A surface that mixes aliphatic and aromatic side chains with arginines and neutral polar groups asks a binder to cover nonpolar patches without stripping polar atoms of their partners. The largely helical site on the co-chaperone DjlA N-terminal domain-containing protein from Yoonia posed this problem.

Target sequence: MIRRIASFLGFDPEKPLRKKAAARVLSAMCHVGKCDGIIAAAEVALISDTIQRLTGRSFAPTEIMQMADQTRPNLEPQDYIAFGTGLRAEEKAVMIHGVLSIAISSGRIFPAEYVFVTTLAHGLGMHGTDFRRMLGLAIADMNARGA

The starting design was a three-helix minibinder of 69 residues: SESEEKQKKLFKEQEEADKEIDKYYEQGNKEKYEKALEEFKKVLGKMAKLSGIEYTEIFDALFKFFDKI

Predicted complex (target, then binder):
């Protein structure tokens, strides 16, 4: 299962992301998951499945909840840049992919999620074509999960 | 299944459209870049419909967020 989605992304699923990068991806996914309030159990499960598929790293629900508890609601511009500091381009792409997957998971995107993901994309220095590619991949992930 | 085959076909079309976007962006060809973006939008809309995602004004705004050459 995980190999189909990972090959779709062009990443090697046999080679997980660095622990540091995966933790930042998790942090970003938790931030978007909390945009409209408390992270629901269904979102925790989705974050767990998604981050494993995209990064090759596993996080227990308790670890995800801990990360969510550490997220701050009022990030400064330097915080968004910090998400990407020291990350490779592929790791930044995985981060945006993961964030978009959580944002679209309900079948629609809420304004707070839109603000978070677009501000994060700017902080990562992401090019528009890369952003649109990640959006397409996130939608494809939902289709694959529905299969 | 038919759903899986449709998803694979649409994903392939999305990849091809994405290559066209990259190509014309690198060339600085605004007209062809904009046409490639419209083709990508059409594919994205089909994928969203297949997955039950609402293609709302907010969703469209995400697409247009970096919609400049």

All structures and binding outcomes described here were computed, and none rests on an experimental measurement. Each candidate introduced one or more swaps into the working design, the best sequence up to that point.

Binding-wise, the L37E/F59K candidate was predicted to be severely impaired. L37 in helix 2 had only grazed target R132, whereas F59 in helix 3 had rested against target I109 and I139. No reliable complex was obtained. Placing a charge between two isoleucines was a plausible cause, although the swaps were not separated.

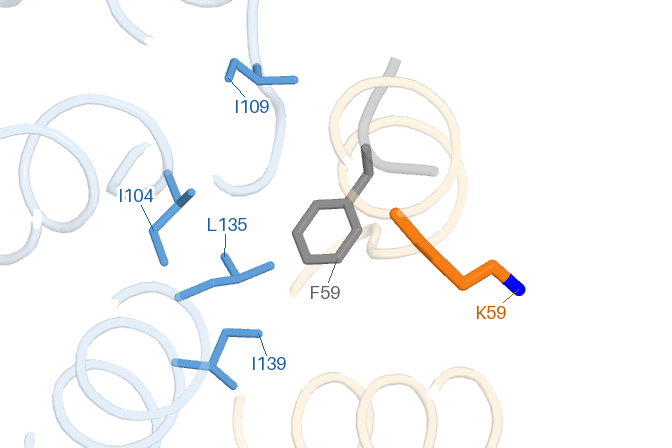
F59K is shown with target I104, I109, L135 and I139, with the old side chain gray, the new one orange and target residues blue. Here and below, any dashes link polar atoms that lie close in one sampled model; some don't hold up in repeat predictions, and the text doesn't count them.

Engineered into the starting design, L37V/E54K/F59M loosened predicted binding. Besides revisiting the same two positions, it reversed the charge of loop residue E54, whose backbone had hydrogen-bonded to that of target G107. The binder could not be placed with confidence, so repulsion between the new lysine and nearby target R108 remained a conjecture.

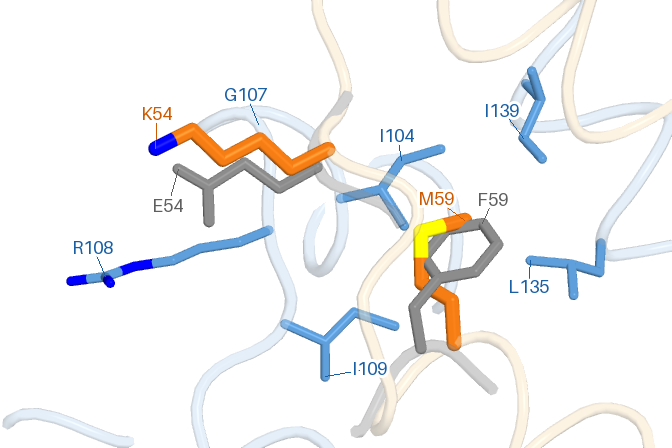
F59M and E54K are shown with target G107, R108, I109 and I139.

The L50V/S51A candidate's modelled grip on the target was tighter than before. Both helix 2 positions had made only glancing contacts. Now V50 lay against target N143, while A51 packed against target M142 and formed a backbone hydrogen bond with N143. The smaller side chains may have let this end of the helix settle closer, and both were carried forward.

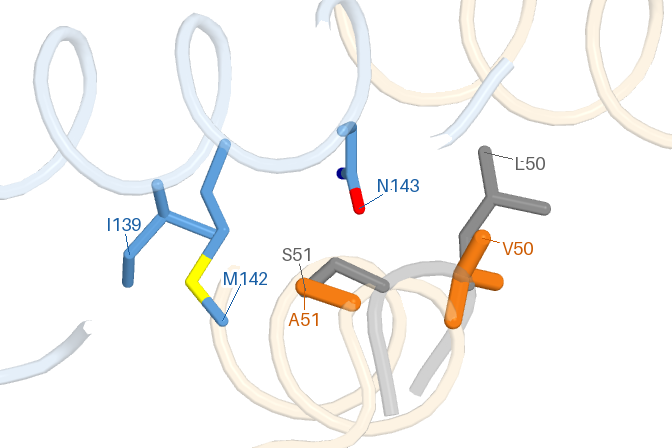
S51A and L50V are shown with target I139, M142 and N143.

F59M alone appeared beneficial to predicted binding and was retained. Methionine kept the contact with target I109 but gave up I139. Elsewhere, binder I58 gained target F110, and binder F66 exchanged target G128 for L135. A flexible nonpolar chain perhaps fitted better than a rigid ring. The earlier loss with L37V/E54K/F59M therefore probably arose from the other swaps, though the background also differed.

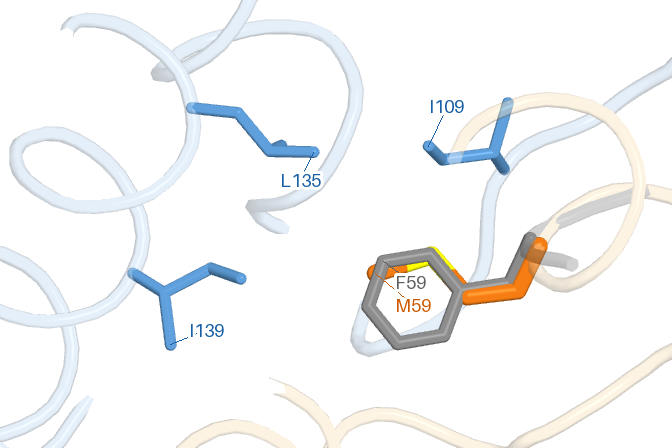
F59M is shown with target I109, L135 and I139.

In computed binding, the Q7M/F63I candidate was essentially unchanged, and it was not adopted. M7 in helix 1 added target A140 to the N143 contact made by glutamine, but I63 in helix 3 only brushed target L135, against which phenylalanine had packed. Binder D18 also lost its salt bridge to target R133. Gains and losses may have cancelled.

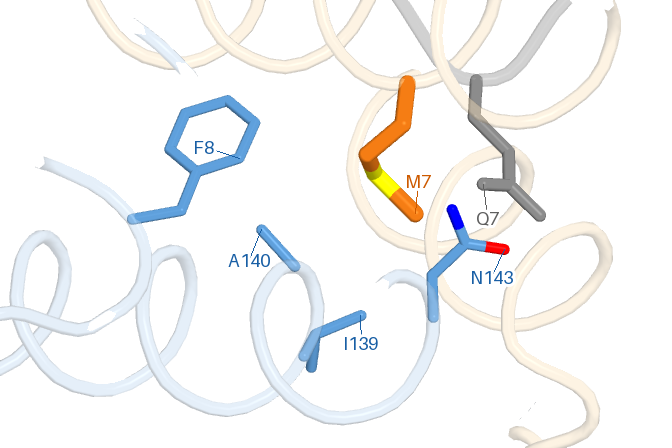
Q7M is shown with target F8, I139, A140 and N143.

Introduced into the working design, Q7M/L62S tightened predicted binding, and both swaps were kept. M7 again reached target A140 and N143. In helix 3, L62 had contacted target Y114, F131 and L135; serine touched only Y114 but hydrogen-bonded to it. The binder shifted, gaining a backbone hydrogen bond between its S3 and target N143 and losing the salt bridge between its D18 and target R133. The small hydroxyl side chain may have permitted better seating, but it was not tested alone.

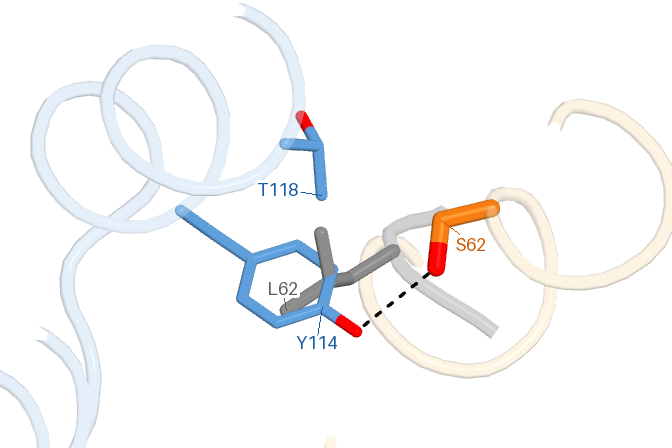
L62S is shown with target Y114 and T118, with the old binder laid onto the new pose.

The L44E/F66H candidate's predicted grip was far looser than before, with no dependable bound arrangement. L44 in helix 2 had covered target L135 and I139, and F66 in helix 3 had sat among target T118, A121, G128 and F131. Both swaps brought polar groups to mostly nonpolar surfaces, which presumably could not repay the cost of removing their water.

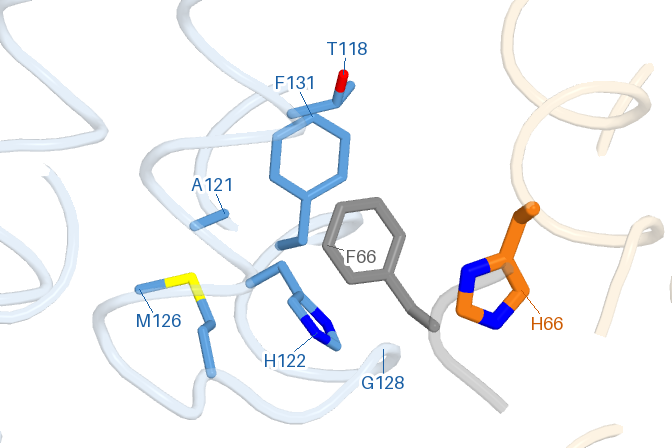
F66H is shown on the earlier design's pose with target T118, A121, G128 and F131.

I69Y appeared detrimental to modelled binding. The binder's terminal isoleucine had leaned on target H122, whereas tyrosine found no lasting partner. The larger ring may have been unable to occupy the same space.

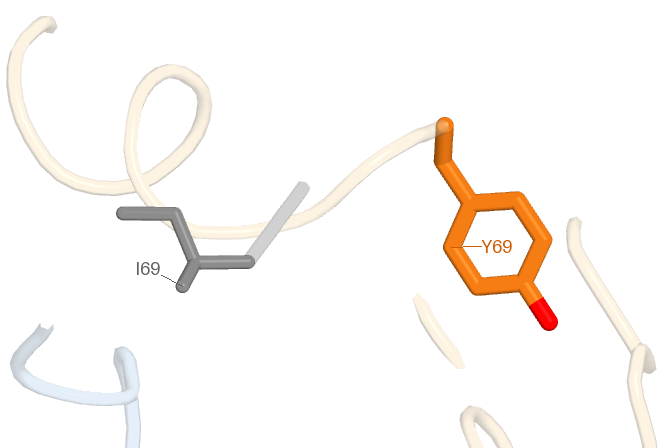
I69Y is shown with the old binder laid onto the new pose and no target residue near enough to draw.

As for binding, the F65I/I69F candidate was predicted to be impaired. I65 in helix 3 preserved the contact with target H122, which binder F66 now also reached, but F69 made no steady contact. Both aromatic replacements of I69 thus lost their hold on the histidine, suggesting a problem of shape, although F65I may have contributed here.

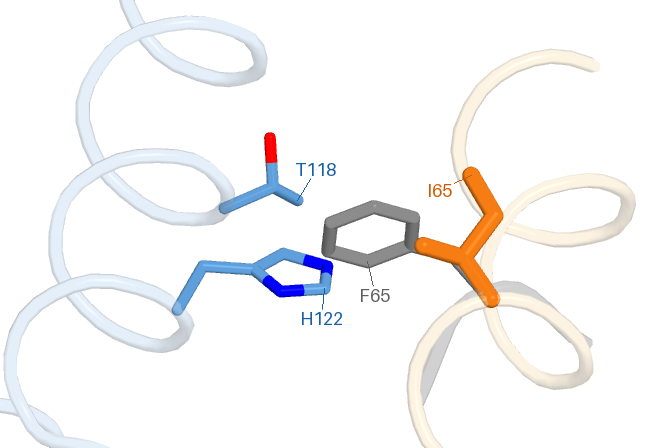
F65I is shown with target T118 and H122.

Built into the working design, E15R/D18Q/V50A greatly loosened predicted binding and left the binder's placement uncertain. E15 had made no stable contact, and V50 by then only skimmed target N143. D18 in helix 1, however, had touched target T129 and formed a salt bridge with R132. Removing that charge while adding an arginine near target R132 and R133 probably spoiled the electrostatic match.

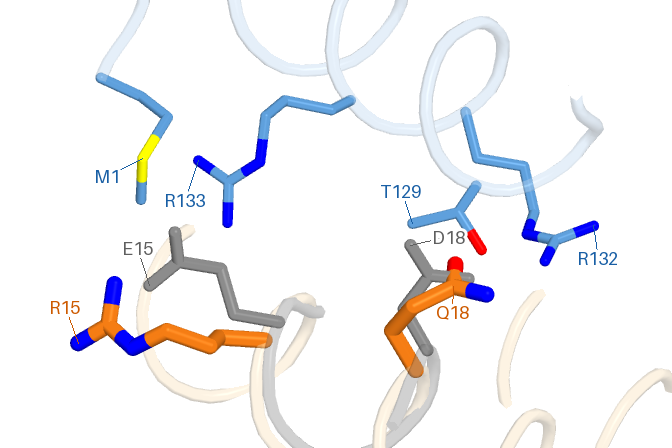
D18Q and E15R are shown on the earlier design's pose with target T129, R132 and R133.

The F11M/G45K/F65M candidate's computed grip was tighter, and it became the working design. In helix 1, position 11 moved from target G136 and L137 to A140; in helix 3, position 65 moved from target H122 to T118. Binder Q14 gained a hydrogen bond to the backbone of target R132. K45, like the glycine before it, had no steady target partner, but may have stabilized helix 2. No single swap could be credited.

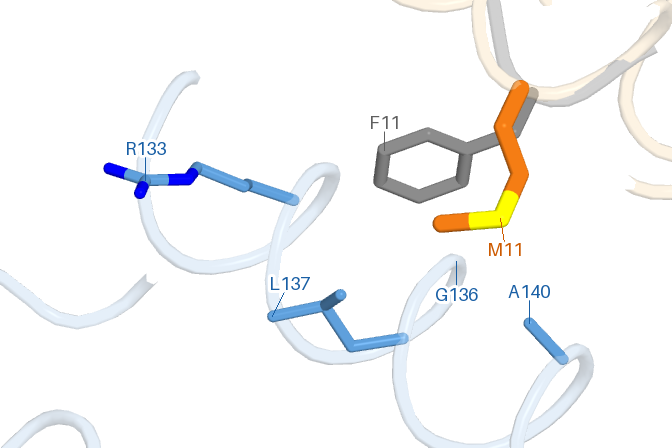
F11M is shown with target R133, G136, L137 and A140.

D18E/A51S appeared strongly detrimental to predicted binding. E18 kept the salt bridge to target R132, and S51 retained target N143 while adding hydrogen bonds to the backbone of I139 and N143, so the local contacts did not explain the result. Elsewhere, binder D22 lost its salt bridge to target R132 and binder S62 its hydrogen bond to target Y114, suggesting an indirect cost.

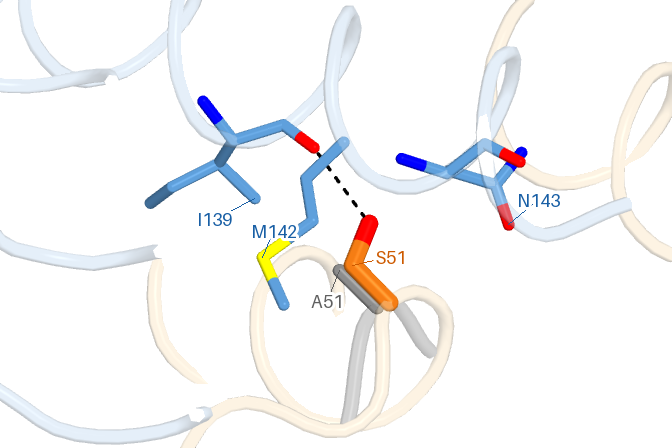
A51S is shown with target I139, M142 and N143.

Binding-wise, the D22V/M65F/D67L candidate was heavily impaired in the model. D22 in helix 1 and D67 in the terminal loop had each formed a salt bridge with target R132, and D22 had also hydrogen-bonded to target T129. Their nonpolar replacements scarcely reached these partners, while F65 returned from target T118 to H122. Losing two carboxylates around one arginine was the likeliest explanation.

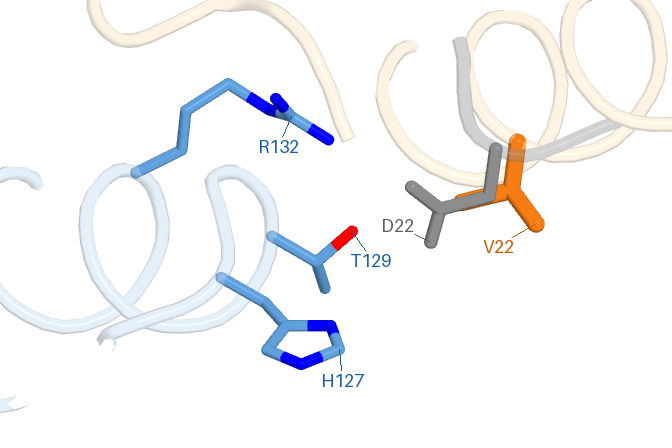
D22V is shown with target H127, T129 and R132.

Engineered into the working design, L44I/A48V/I58A roughly preserved predicted binding and was not carried forward. I44 largely lost the leucine's packing against target L135 and I139, but V48, one helical turn away, took up I139. In helix 3, A58 kept target Y114 and relinquished P111. The larger side chain at position 48 may have offset these losses.

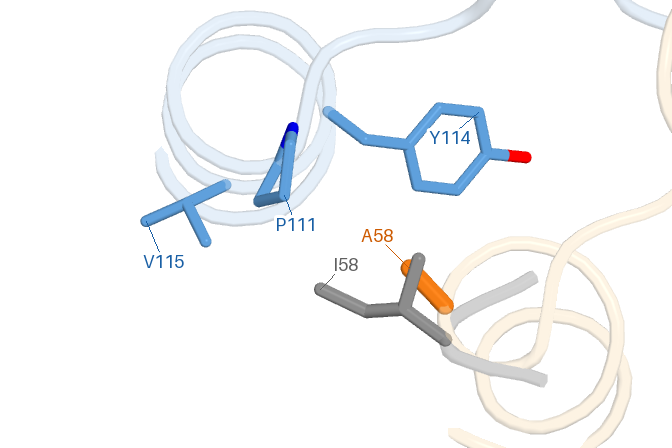
I58A is shown with target P111, Y114 and V115.

The D18N/I53P candidate's expected grip was much looser than before, and no trustworthy complex emerged. Asparagine removed a charge that had paired with target R132. Proline replaced a loop side chain that had nestled among target I104, I139 and M142, and may also have distorted the adjoining backbone. Either swap could have been responsible.

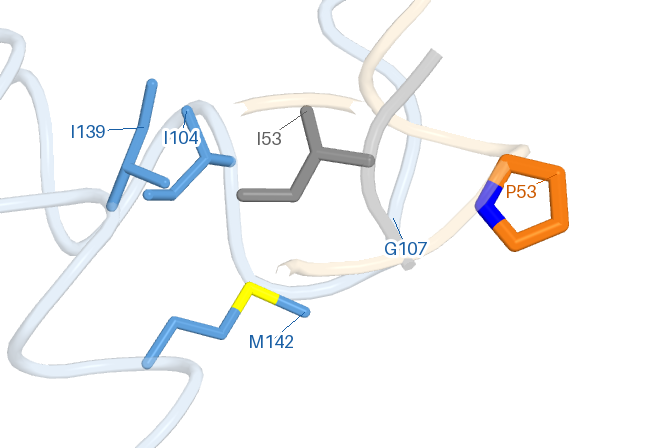
I53P is shown on the earlier design's pose with target I104, G107, I139 and M142.

D67T appeared highly detrimental to computed binding. The aspartate's salt bridge to target R132 gave way to a marginal contact. Binder E54 also lost its salt bridge to target R108, and binder F63 its packing against target F131. This lone swap isolated the importance of D67, most plausibly because a neutral hydroxyl could not replace its charge.

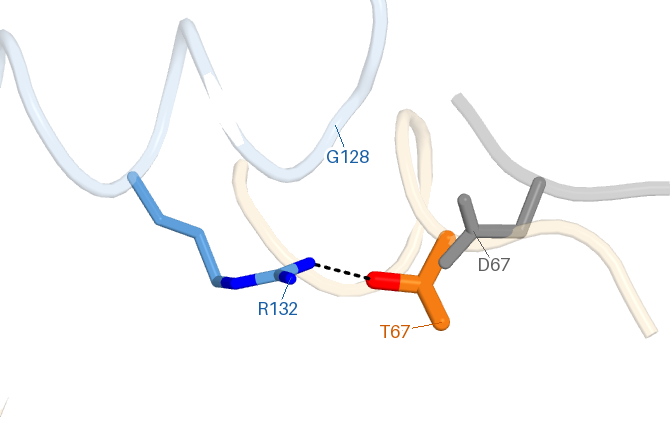
D67T is shown with target G128 and R132.

In predicted binding, the M7F/M59Y candidate was greatly impaired. M7 had lain against target A140 and N143, and M59 against target I109 and Y114. Rigid rings may have crowded spaces that suited flexible methionines, but without a credible bound model this could not be traced to particular contacts.

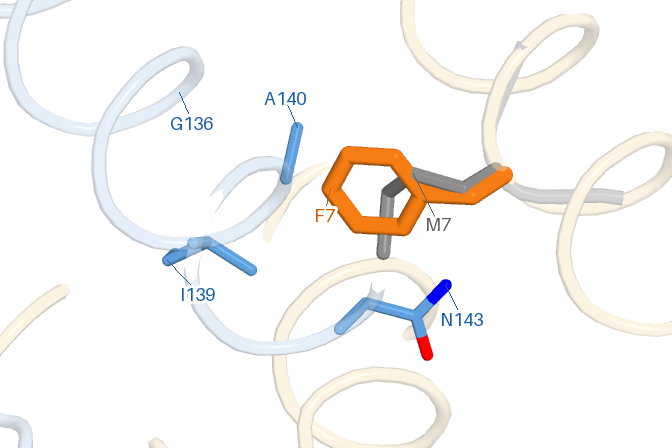
M7F is shown on the earlier design's pose with target G136, I139, A140 and N143.

The best design overall carried Q7M/F11M/G45K/L50V/S51A/F59M/L62S/F65M. It was predicted to bind far better than the starting design, through a confidently modelled interface.

Final sequence: SESEEKMKKLMKEQEEADKEIDKYYEQGNKEKYEKALEEFKKVLKKMAKVAGIEYTEIMDASFKMFDKI

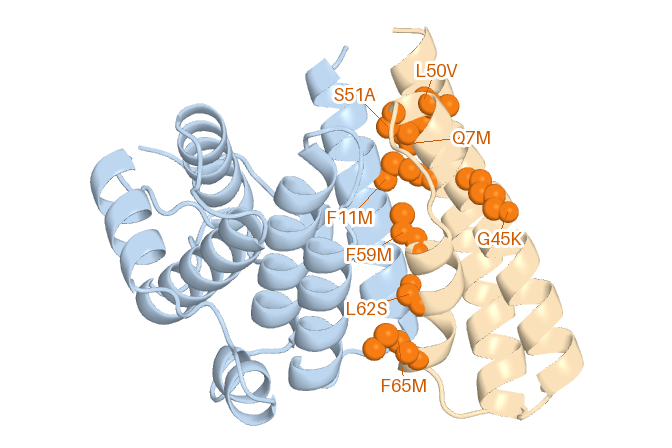
The final complex is shown with the target pale blue, the binder pale orange and side chains that differ from the start as orange spheres.

Taken together, the predictions favored carboxylates at binder positions 18, 22 and 67 around target R132, with the clearest evidence for D67. They also favored nonpolar coverage: binder L44 and I53 around target I139, binder F63 and F66 around target F131, and a flexible methionine at position 59 against target I109. Methionines at 7, 11 and 65, alanine at 51 beside target N143, and serine at 62 bonded to target Y114 were favored as parts of combined swaps.

The changes to avoid, as predicted, were neutralizing the acidic cluster and placing aromatic rings at binder position 59 or 69. On the weaker evidence of combined swaps, so were charged or polar groups at 44, 59 and 66 and proline at 53. Modest nonpolar exchanges at 44, 48 and 58 were tolerated together but brought no predicted gain.